Student: A phenylalanine on one of the target's loops catches my eye. The target is an SRPBCC family protein from Actinomycetes: MAWRPRRDPLPDEVRAALQLRRKERILTTTPDRAGRWHVATDQALHLDADDGHRRVPWHCVDRATWDRDTEQLVIFEVADFGQPQPRYALDMAEPGQLLEVVRERVTASIVLSRHVPVAGSRGLKVVARRPPAGDGGVSWSFWLDNGLEPDTPEVVEAANRGLAEARAELGL

The starting design is a 63-residue minibinder: QDVRYILHLEEIDGKLGANFYRQDEDDDSEYVFAFIIEDGDKFTVWINVGDKLVPFEFPFKLK

Here is the predicted structure of the unmutated complex.
Amino acid sequence: MAWRPRRDPLPDEVRAALQLRRKERILTTTPDRAGRWHVATDQALHLDADDGHRRVPWHCVDRATWDRDTEQLVIFEVADFGQPQPRYALDMAEPGQLLEVVRERVTASIVLSRHVPVAGSRGLKVVARRPPAGDGGVSWSFWLDNGLEPDTPEVVEAANRGLAEARAELGL
Amino acid sequence: QDVRYILHLEEIDGKLGANFYRQDEDDDSEYVFAFIIEDGDKFTVWINVGDKLVPFEFPFKLK
Repeated sequence: MAWRPRRDPLPDEVRAALQLRRKERILTTTPDRAGRWHVATDQALHLDADDGHRRVPWHCVDRATWDRDTEQLVIFEVADFGQPQPRYALDMAEPGQLLEVVRERVTASIVLSRHVPVAGSRGLKVVARRPPAGDGGVSWSFWLDNGLEPDTPEVVEAANRGLAEARAELGL
Repeated sequence: QDVRYILHLEEIDGKLGANFYRQDEDDDSEYVFAFIIEDGDKFTVWINVGDKLVPFEFPFKLK
């Protein structure tokens, strides 16, 4: 009486729209309540968005959260320069394997995470990420702890110092 | 009530870019204007915080 997770075959049009790369392997497929298919591969998160297919490499997936009250899986991606950060809210009965895979793949993209103190226990985090497939350069992000303001000279100095130290640690 | 600021830096096609976000307690992120000025071996990221521009000056090339 072993239970296997059910995985429905992707519709032909969905599979074609993925345009999987030669060595790209599907890890999980998940339909949402609207009948849209979301696919996690070893290289990218494929979302069926309102304006079509969206392929988000794992180092460009910012975070994912599960909202129990609304039954939505919420995903943010790193935006193209000058654009708002894309946000996707997927209506699902449960977060399923998709949330677990997204979090594992995002973590796998992090090559360095460094906390830089500013005031007491508060500071900023410098994060460096690379594509899991190894095709591309490092992307950087700075996450200011709650209560810190970016127009504070100490925050600016900490960001400069943190980036310099993190680059040195990575040999850049 | 809780507000967090996030600065993303990356290089695309040989050009350095920056996006600056303000995140509130509901996990919504709002893009806040940012741009980069490069000068020799350094660069400065200018971000718009309210009515002022704030510089993050880095005395080295990112790449």

Tutor: That is target F81. All structures and binding effects here are computer predictions, not measurements. The binder's first strand pairs with target W140, F142 and L144, its second meets the F81 loop, and its sixth strand and tail cover target P150 and the V156–R167 helix. Mutated residues are always the binder's, and the partners they touch are the target's.

Student: D27 hydrogen-bonds to target R63, I47 touches P150, and F58 and F60 cover the helix. Tell me if D27S, I47S, F58R and F60Y together compromise binding.

Tutor: No, predicted binding is about the same, so the start remains our working design. The binder shifts: S27 reaches R87, Y60 meets D151, and S47 and R58 lack steady partners. These contacts don't explain the tie.

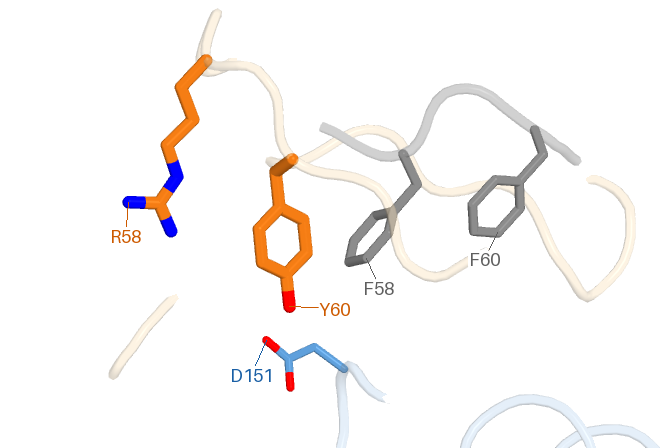
F60Y and F58R with target D151; old side chains are gray, new ones orange and target residues blue. In every panel, a dashed line is a polar contact in that particular model; a bond that most other predictions lack is treated as absent in the text.

Student: Should I prioritize R4L, Y5R, D28L and V54L? R4 grazes W143, Y5 rests on L144 and P150, D28 salt-bridges R87, and V54 touches D151.

Tutor: No, predicted binding falls. No reliable pose emerges; losing Y5's ring from a nonpolar patch may contribute.

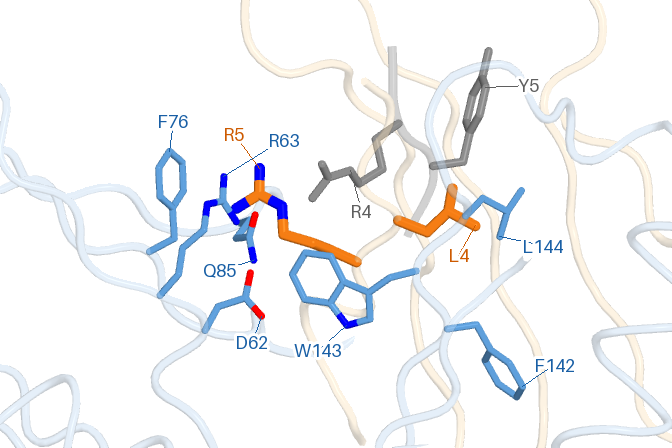
Y5R and R4L near target F142, W143 and L144.

Student: H8 touches V78, N19 hydrogen-bonds to the F81 loop's backbone, Y31 covers G82, and P59 meets N160. How does H8R, N19W, Y31I and P59Q stack up against the working design?

Tutor: Behind it in predicted binding, with its placement uncertain. Tryptophan probably cannot reproduce N19's hydrogen bonds.

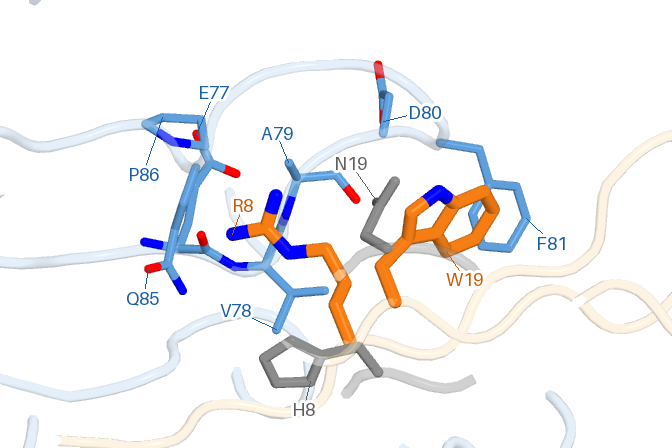
N19W and H8R near target V78, A79, D80 and F81.

Student: Any binding benefit from L7F, G17L, Q23D and Y31V? L7 pairs with F142, G17 and Q23 brush F81 and target R63, and Y31 covers G82.

Tutor: None; they're a predicted liability, leaving the complex unresolved. A ring at position 7 might crowd F142.

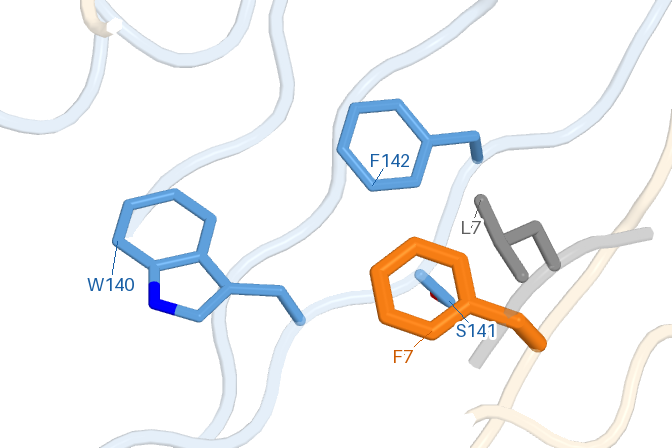
L7F beside target W140, S141 and F142.

Student: N19 holds the F81 loop, while F56 contacts P150, V156 and A159. Is N19I with F56M an improvement or a regression?

Tutor: A predicted regression, without a dependable pose. Isoleucine's side chain cannot hydrogen-bond and methionine lacks a flat face; either could matter.

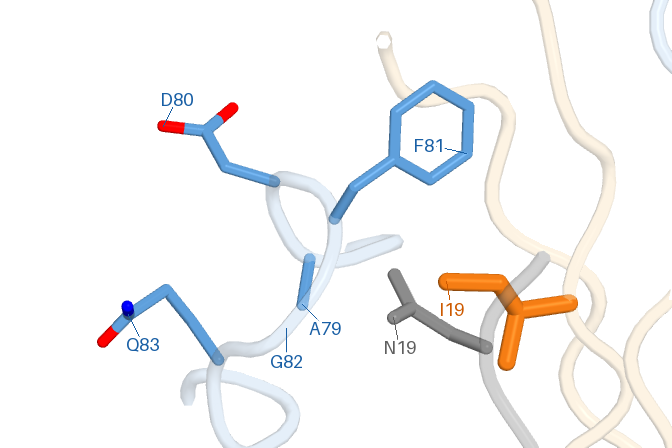
N19I beside target A79, D80, F81 and G82.

Student: Y5 and L9 pair with the target strand, N19 holds the loop, and L62 touches W140 and L163. Do Y5K, L9I, N19D and L62A compromise binding?

Tutor: Yes, in the prediction, and the binder finds no clear position. Nonpolar surface shrinks, and D19 may repel D80.

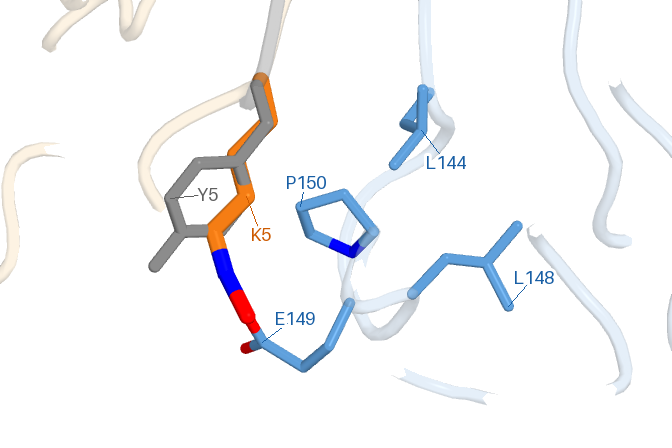
Y5K near target L144, E149 and P150.

Student: Should I prioritize V3G, D27E, Y31E and F60N? V3 skims N146, D27 bonds to target R63, Y31 covers G82, and F60 lies on L163 and A164.

Tutor: No, expect weaker binding. The docking is uncertain, but swapping two rings for polar groups plausibly costs packing.

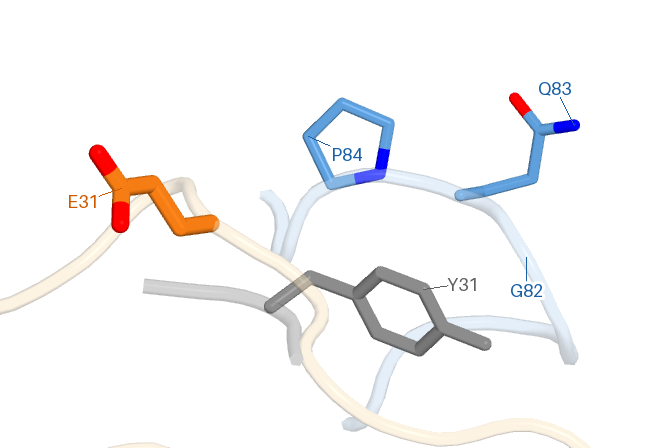
Y31E near target G82, Q83 and P84.

Student: L9 contacts F142, D28 pairs with R87, and P59 and F60 meet the helix. Where does the L9G, D28P, P59S and F60L mutant stand?

Tutor: Behind the working design, computationally, with no trustworthy pose. Glycine removes L9's side chain and may loosen the pairing strand.

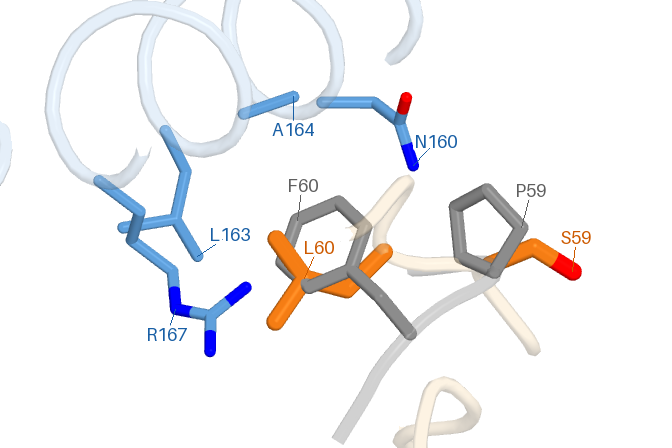
F60L and P59S near target N160, L163, A164 and R167.

Student: Any benefit from E10F, F56W, P59K and L62F? E10 touches F81 and S139, F56 touches P150, V156 and A159, P59 meets N160, and L62 meets W140 and L163.

Tutor: Yes, a predicted benefit, making this the working design. W56 keeps the old partners, adds L144 and V155, and hydrogen-bonds to P150's backbone. F10 retains F81, F62 retains W140, and K59 only grazes N160. Tryptophan's larger ring and NH seem suited to this hollow, though nothing isolates their effect.

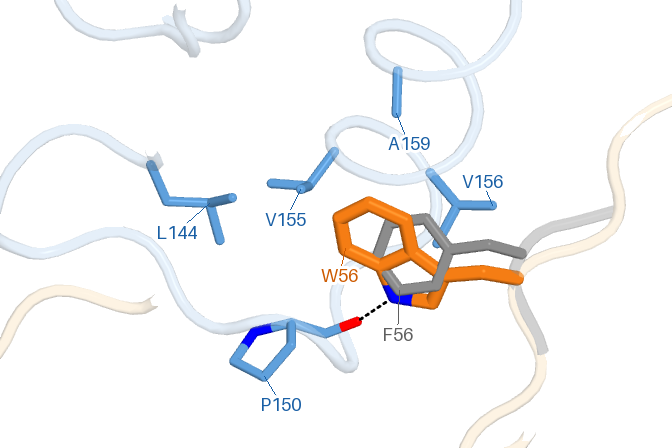
F56W among target L144, P150, V155, V156 and A159.

Student: L7, L9 and F58 all contact F142, and P55 brushes V156. Are L7K, L9I, P55A and F58M an improvement or a regression?

Tutor: A large predicted regression, with no convincing placement. Reshaping this nonpolar cluster and adding a charge probably disrupts it.

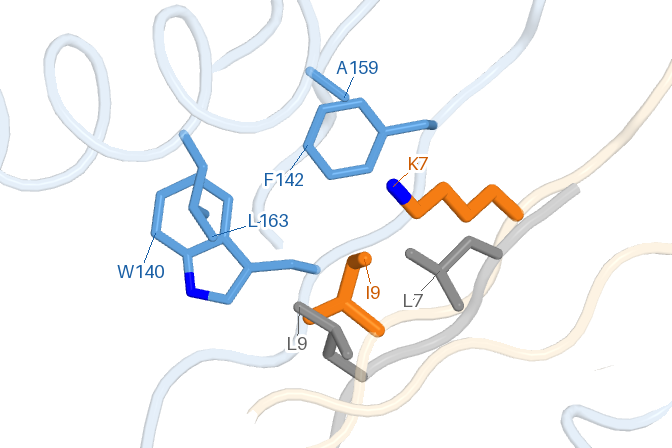
L9I and L7K near target W140, F142 and L163.

Student: H8 now bonds to target D62 and touches V78, F10 rests on F81, G17 grazes it, and V54 meets D151. Tell me if H8R, F10E, G17K and V54I compromise binding.

Tutor: They don't; predicted binding strengthens, and all four carry forward. R8 keeps V78, E10 returns to S139, K17 lies against F81, and I54 adds P150. The longer side chains at 17 and 54 may supply useful packing. The gain also suggests F10 was dispensable.

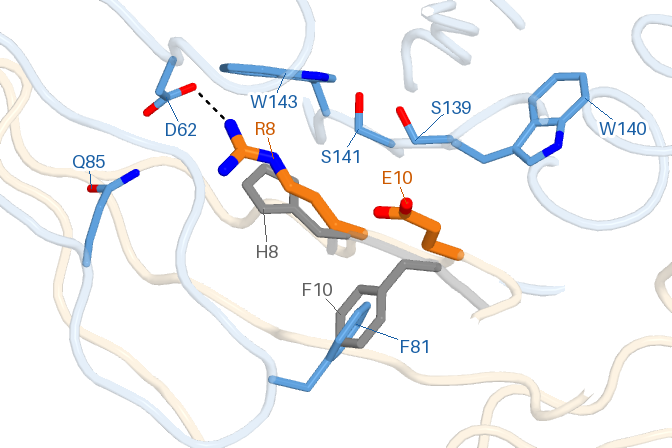
H8R and F10E near target D62, F81, S139 and S141.

Student: Should I prioritize D2E, Y5F, N19R and K59P? D2 skims N146, Y5 covers L144 and P150, N19 meets A79 and F81, and K59's backbone bonds to N160.

Tutor: No, predicted binding drops sharply. E2 and F5 keep similar contacts, R19 trades F81 for D80, and P59 touches N160 without the hydrogen bond. Those modest changes don't fully explain the drop.

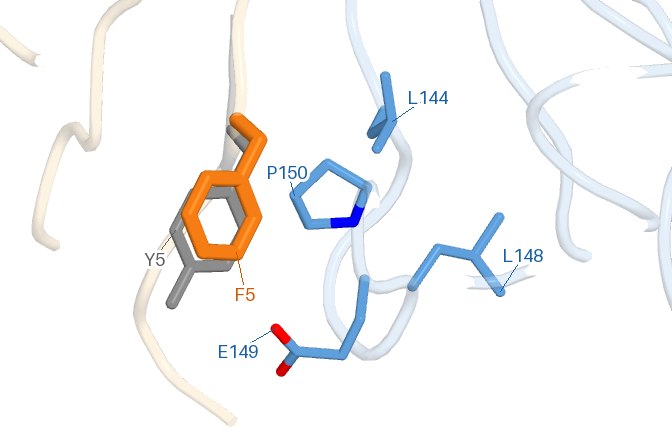
Y5F near target L144, E149 and P150.

Student: D2 skims N146, D26 has no steady partner, D28 grazes F76, and S29 bonds to target R63 and Q85. How does the D2N, D26K, D28N and S29T mutant compare?

Tutor: It's ahead in predicted binding and becomes the working design. N2 hydrogen-bonds to N146, T29 bonds to and rests on Q85, and K26 and N28 make no lasting contact. Shedding three negative charges might suit a site bearing several acids.

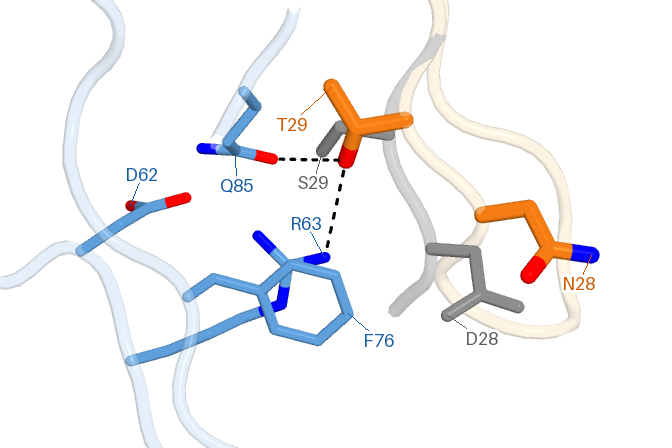
S29T and D28N near target D62, R63, F76 and Q85.

Student: Any benefit from N2L, E10Y, A18V and F58R? N2 bonds to N146, E10 touches F81, A18 brushes it, and F58 sits among F142, A159 and L163.

Tutor: None; they're a severe predicted liability. L2 loses its hydrogen bond, Y10 bonds to A79, V18 changes little, and R58 moves to P150 and D151. Both F58R mutants shift the pose, suggesting F58 sets the binder's position, although the earlier one scored level.

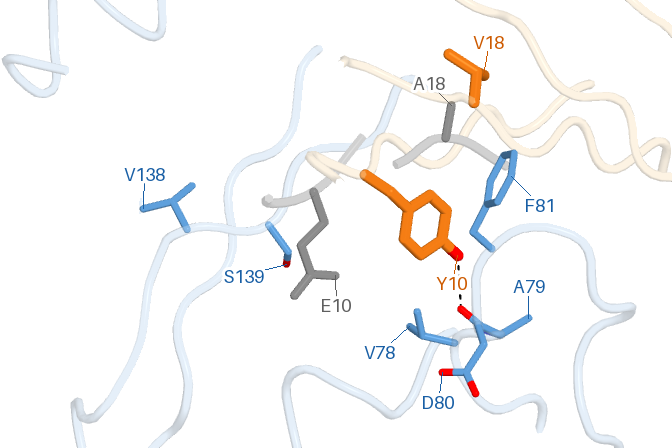
E10Y and A18V near target A79, D80 and F81.

Student: I36 has no steady partner, and binder K63 just reaches R167. Is I36V with K63R an improvement or a regression?

Tutor: A predicted improvement, and both are kept. Neither gains a contact itself. Elsewhere, Y5 bonds to E149 and F60 meets N160, while binder F62 leaves L163. Any effect is probably indirect.

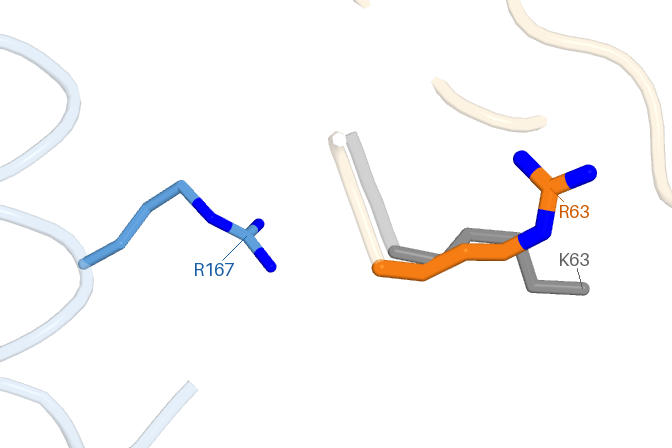
K63R near target R167.

Student: F43 grazes L163, and E57's backbone bonds to N160. Do F43P and E57T compromise binding?

Tutor: Yes, predicted binding weakens. T57 keeps its bond, P43 loses touch with the target, and F58 leaves N160. Proline may distort the binder's fifth strand.

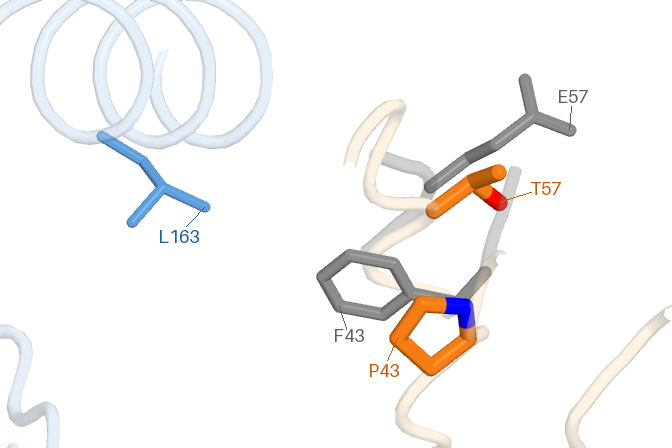
E57T and F43P with target L163.

Student: Should I prioritize F43W, K52E, W56F and F60S? F43 grazes L163, K52 salt-bridges D151, W56 sits between L144 and the helix, and F60 covers L163 and A164.

Tutor: No, expected binding falls steeply. W43, E52 and S60 hold no steady contacts, and F56 gives up L144 and the hydrogen bond to P150. Lost packing and a reversed charge near D151 probably add up.

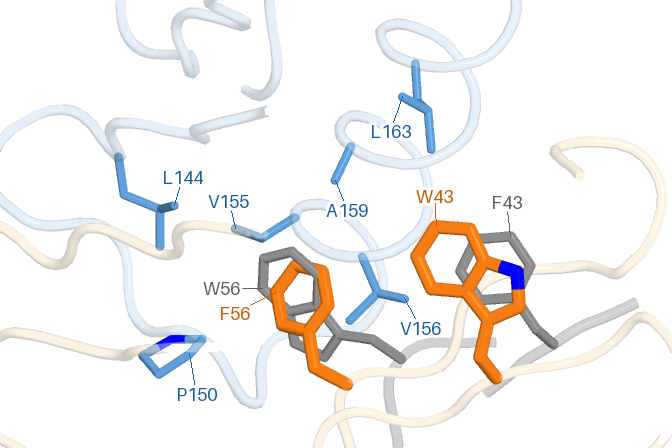
W56F and F43W near target L144, P150, V156 and L163.

Student: R8 touches V78 and F81 and bonds to A79, while Y21, Q23 and K61 brush A79, target R63 and R167, respectively. How does the R8V, Y21M, Q23E and K61W mutant stack up?

Tutor: Far behind in the prediction. W61 lies along the helix, M21 skims Q85, and E23 salt-bridges target R63 but approaches acidic D62. V8 touches only S141, and binder E10, I12 and K17 all leave F81. Uncovering that ring may outweigh the gains.

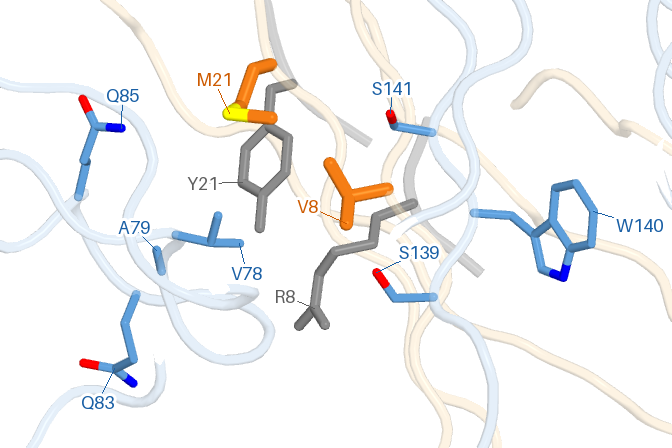
R8V and Y21M near target V78, A79, Q85 and S141.

Student: Any benefit from Y5V, F20L, Q23F and D27Y? Y5 and F20 share P150, Q23 brushes W143, and D27 salt-bridges target R63.

Tutor: None; the predicted loss is large, and no firm pose forms. Removing two rings from P150, plus the salt bridge, is a plausible cause.

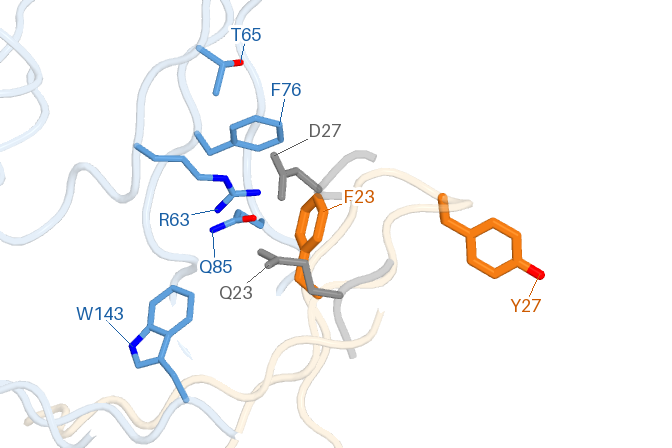
D27Y and Q23F near target R63, F76 and W143.

Student: Which design is best overall?

Tutor: The working design completed by I36V and K63R, with a confidently modelled interface and far better predicted binding than the start: QNVRYILRLEEIDGKLKANFYRQDEKDNTEYVFAFVIEDGDKFTVWINVGDKLIPWEFKFKFR

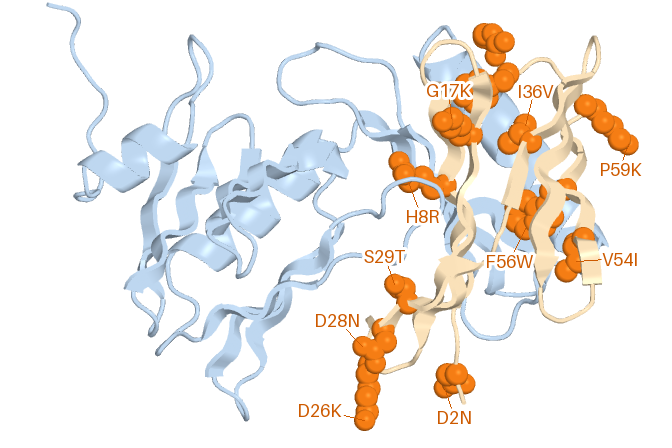
The final complex, with the target pale blue, the binder pale orange and side chains that differ from the start as orange spheres.

Student: So what does this target want?

Tutor: The predictions favor a strand in which binder Y5, L7 and L9 pair with target L144, F142 and W140. They favor aromatics at 5, 20 and 56 around P150, especially tryptophan at 56, and phenylalanines at 58, 60 and 62 facing the helix and W140. Target F81 suits a surround of binder R8, E10, I12 and K17, with N19's amide bonding to the loop backbone. At the edges, binder D27 and K52 complement target R63 and D151.

They disfavor charges at 5 or 7, small side chains at 9 or 60, replacing N19, reversing K52's charge and proline at 43. Since every mutant changes several residues, each single-position preference remains an inference.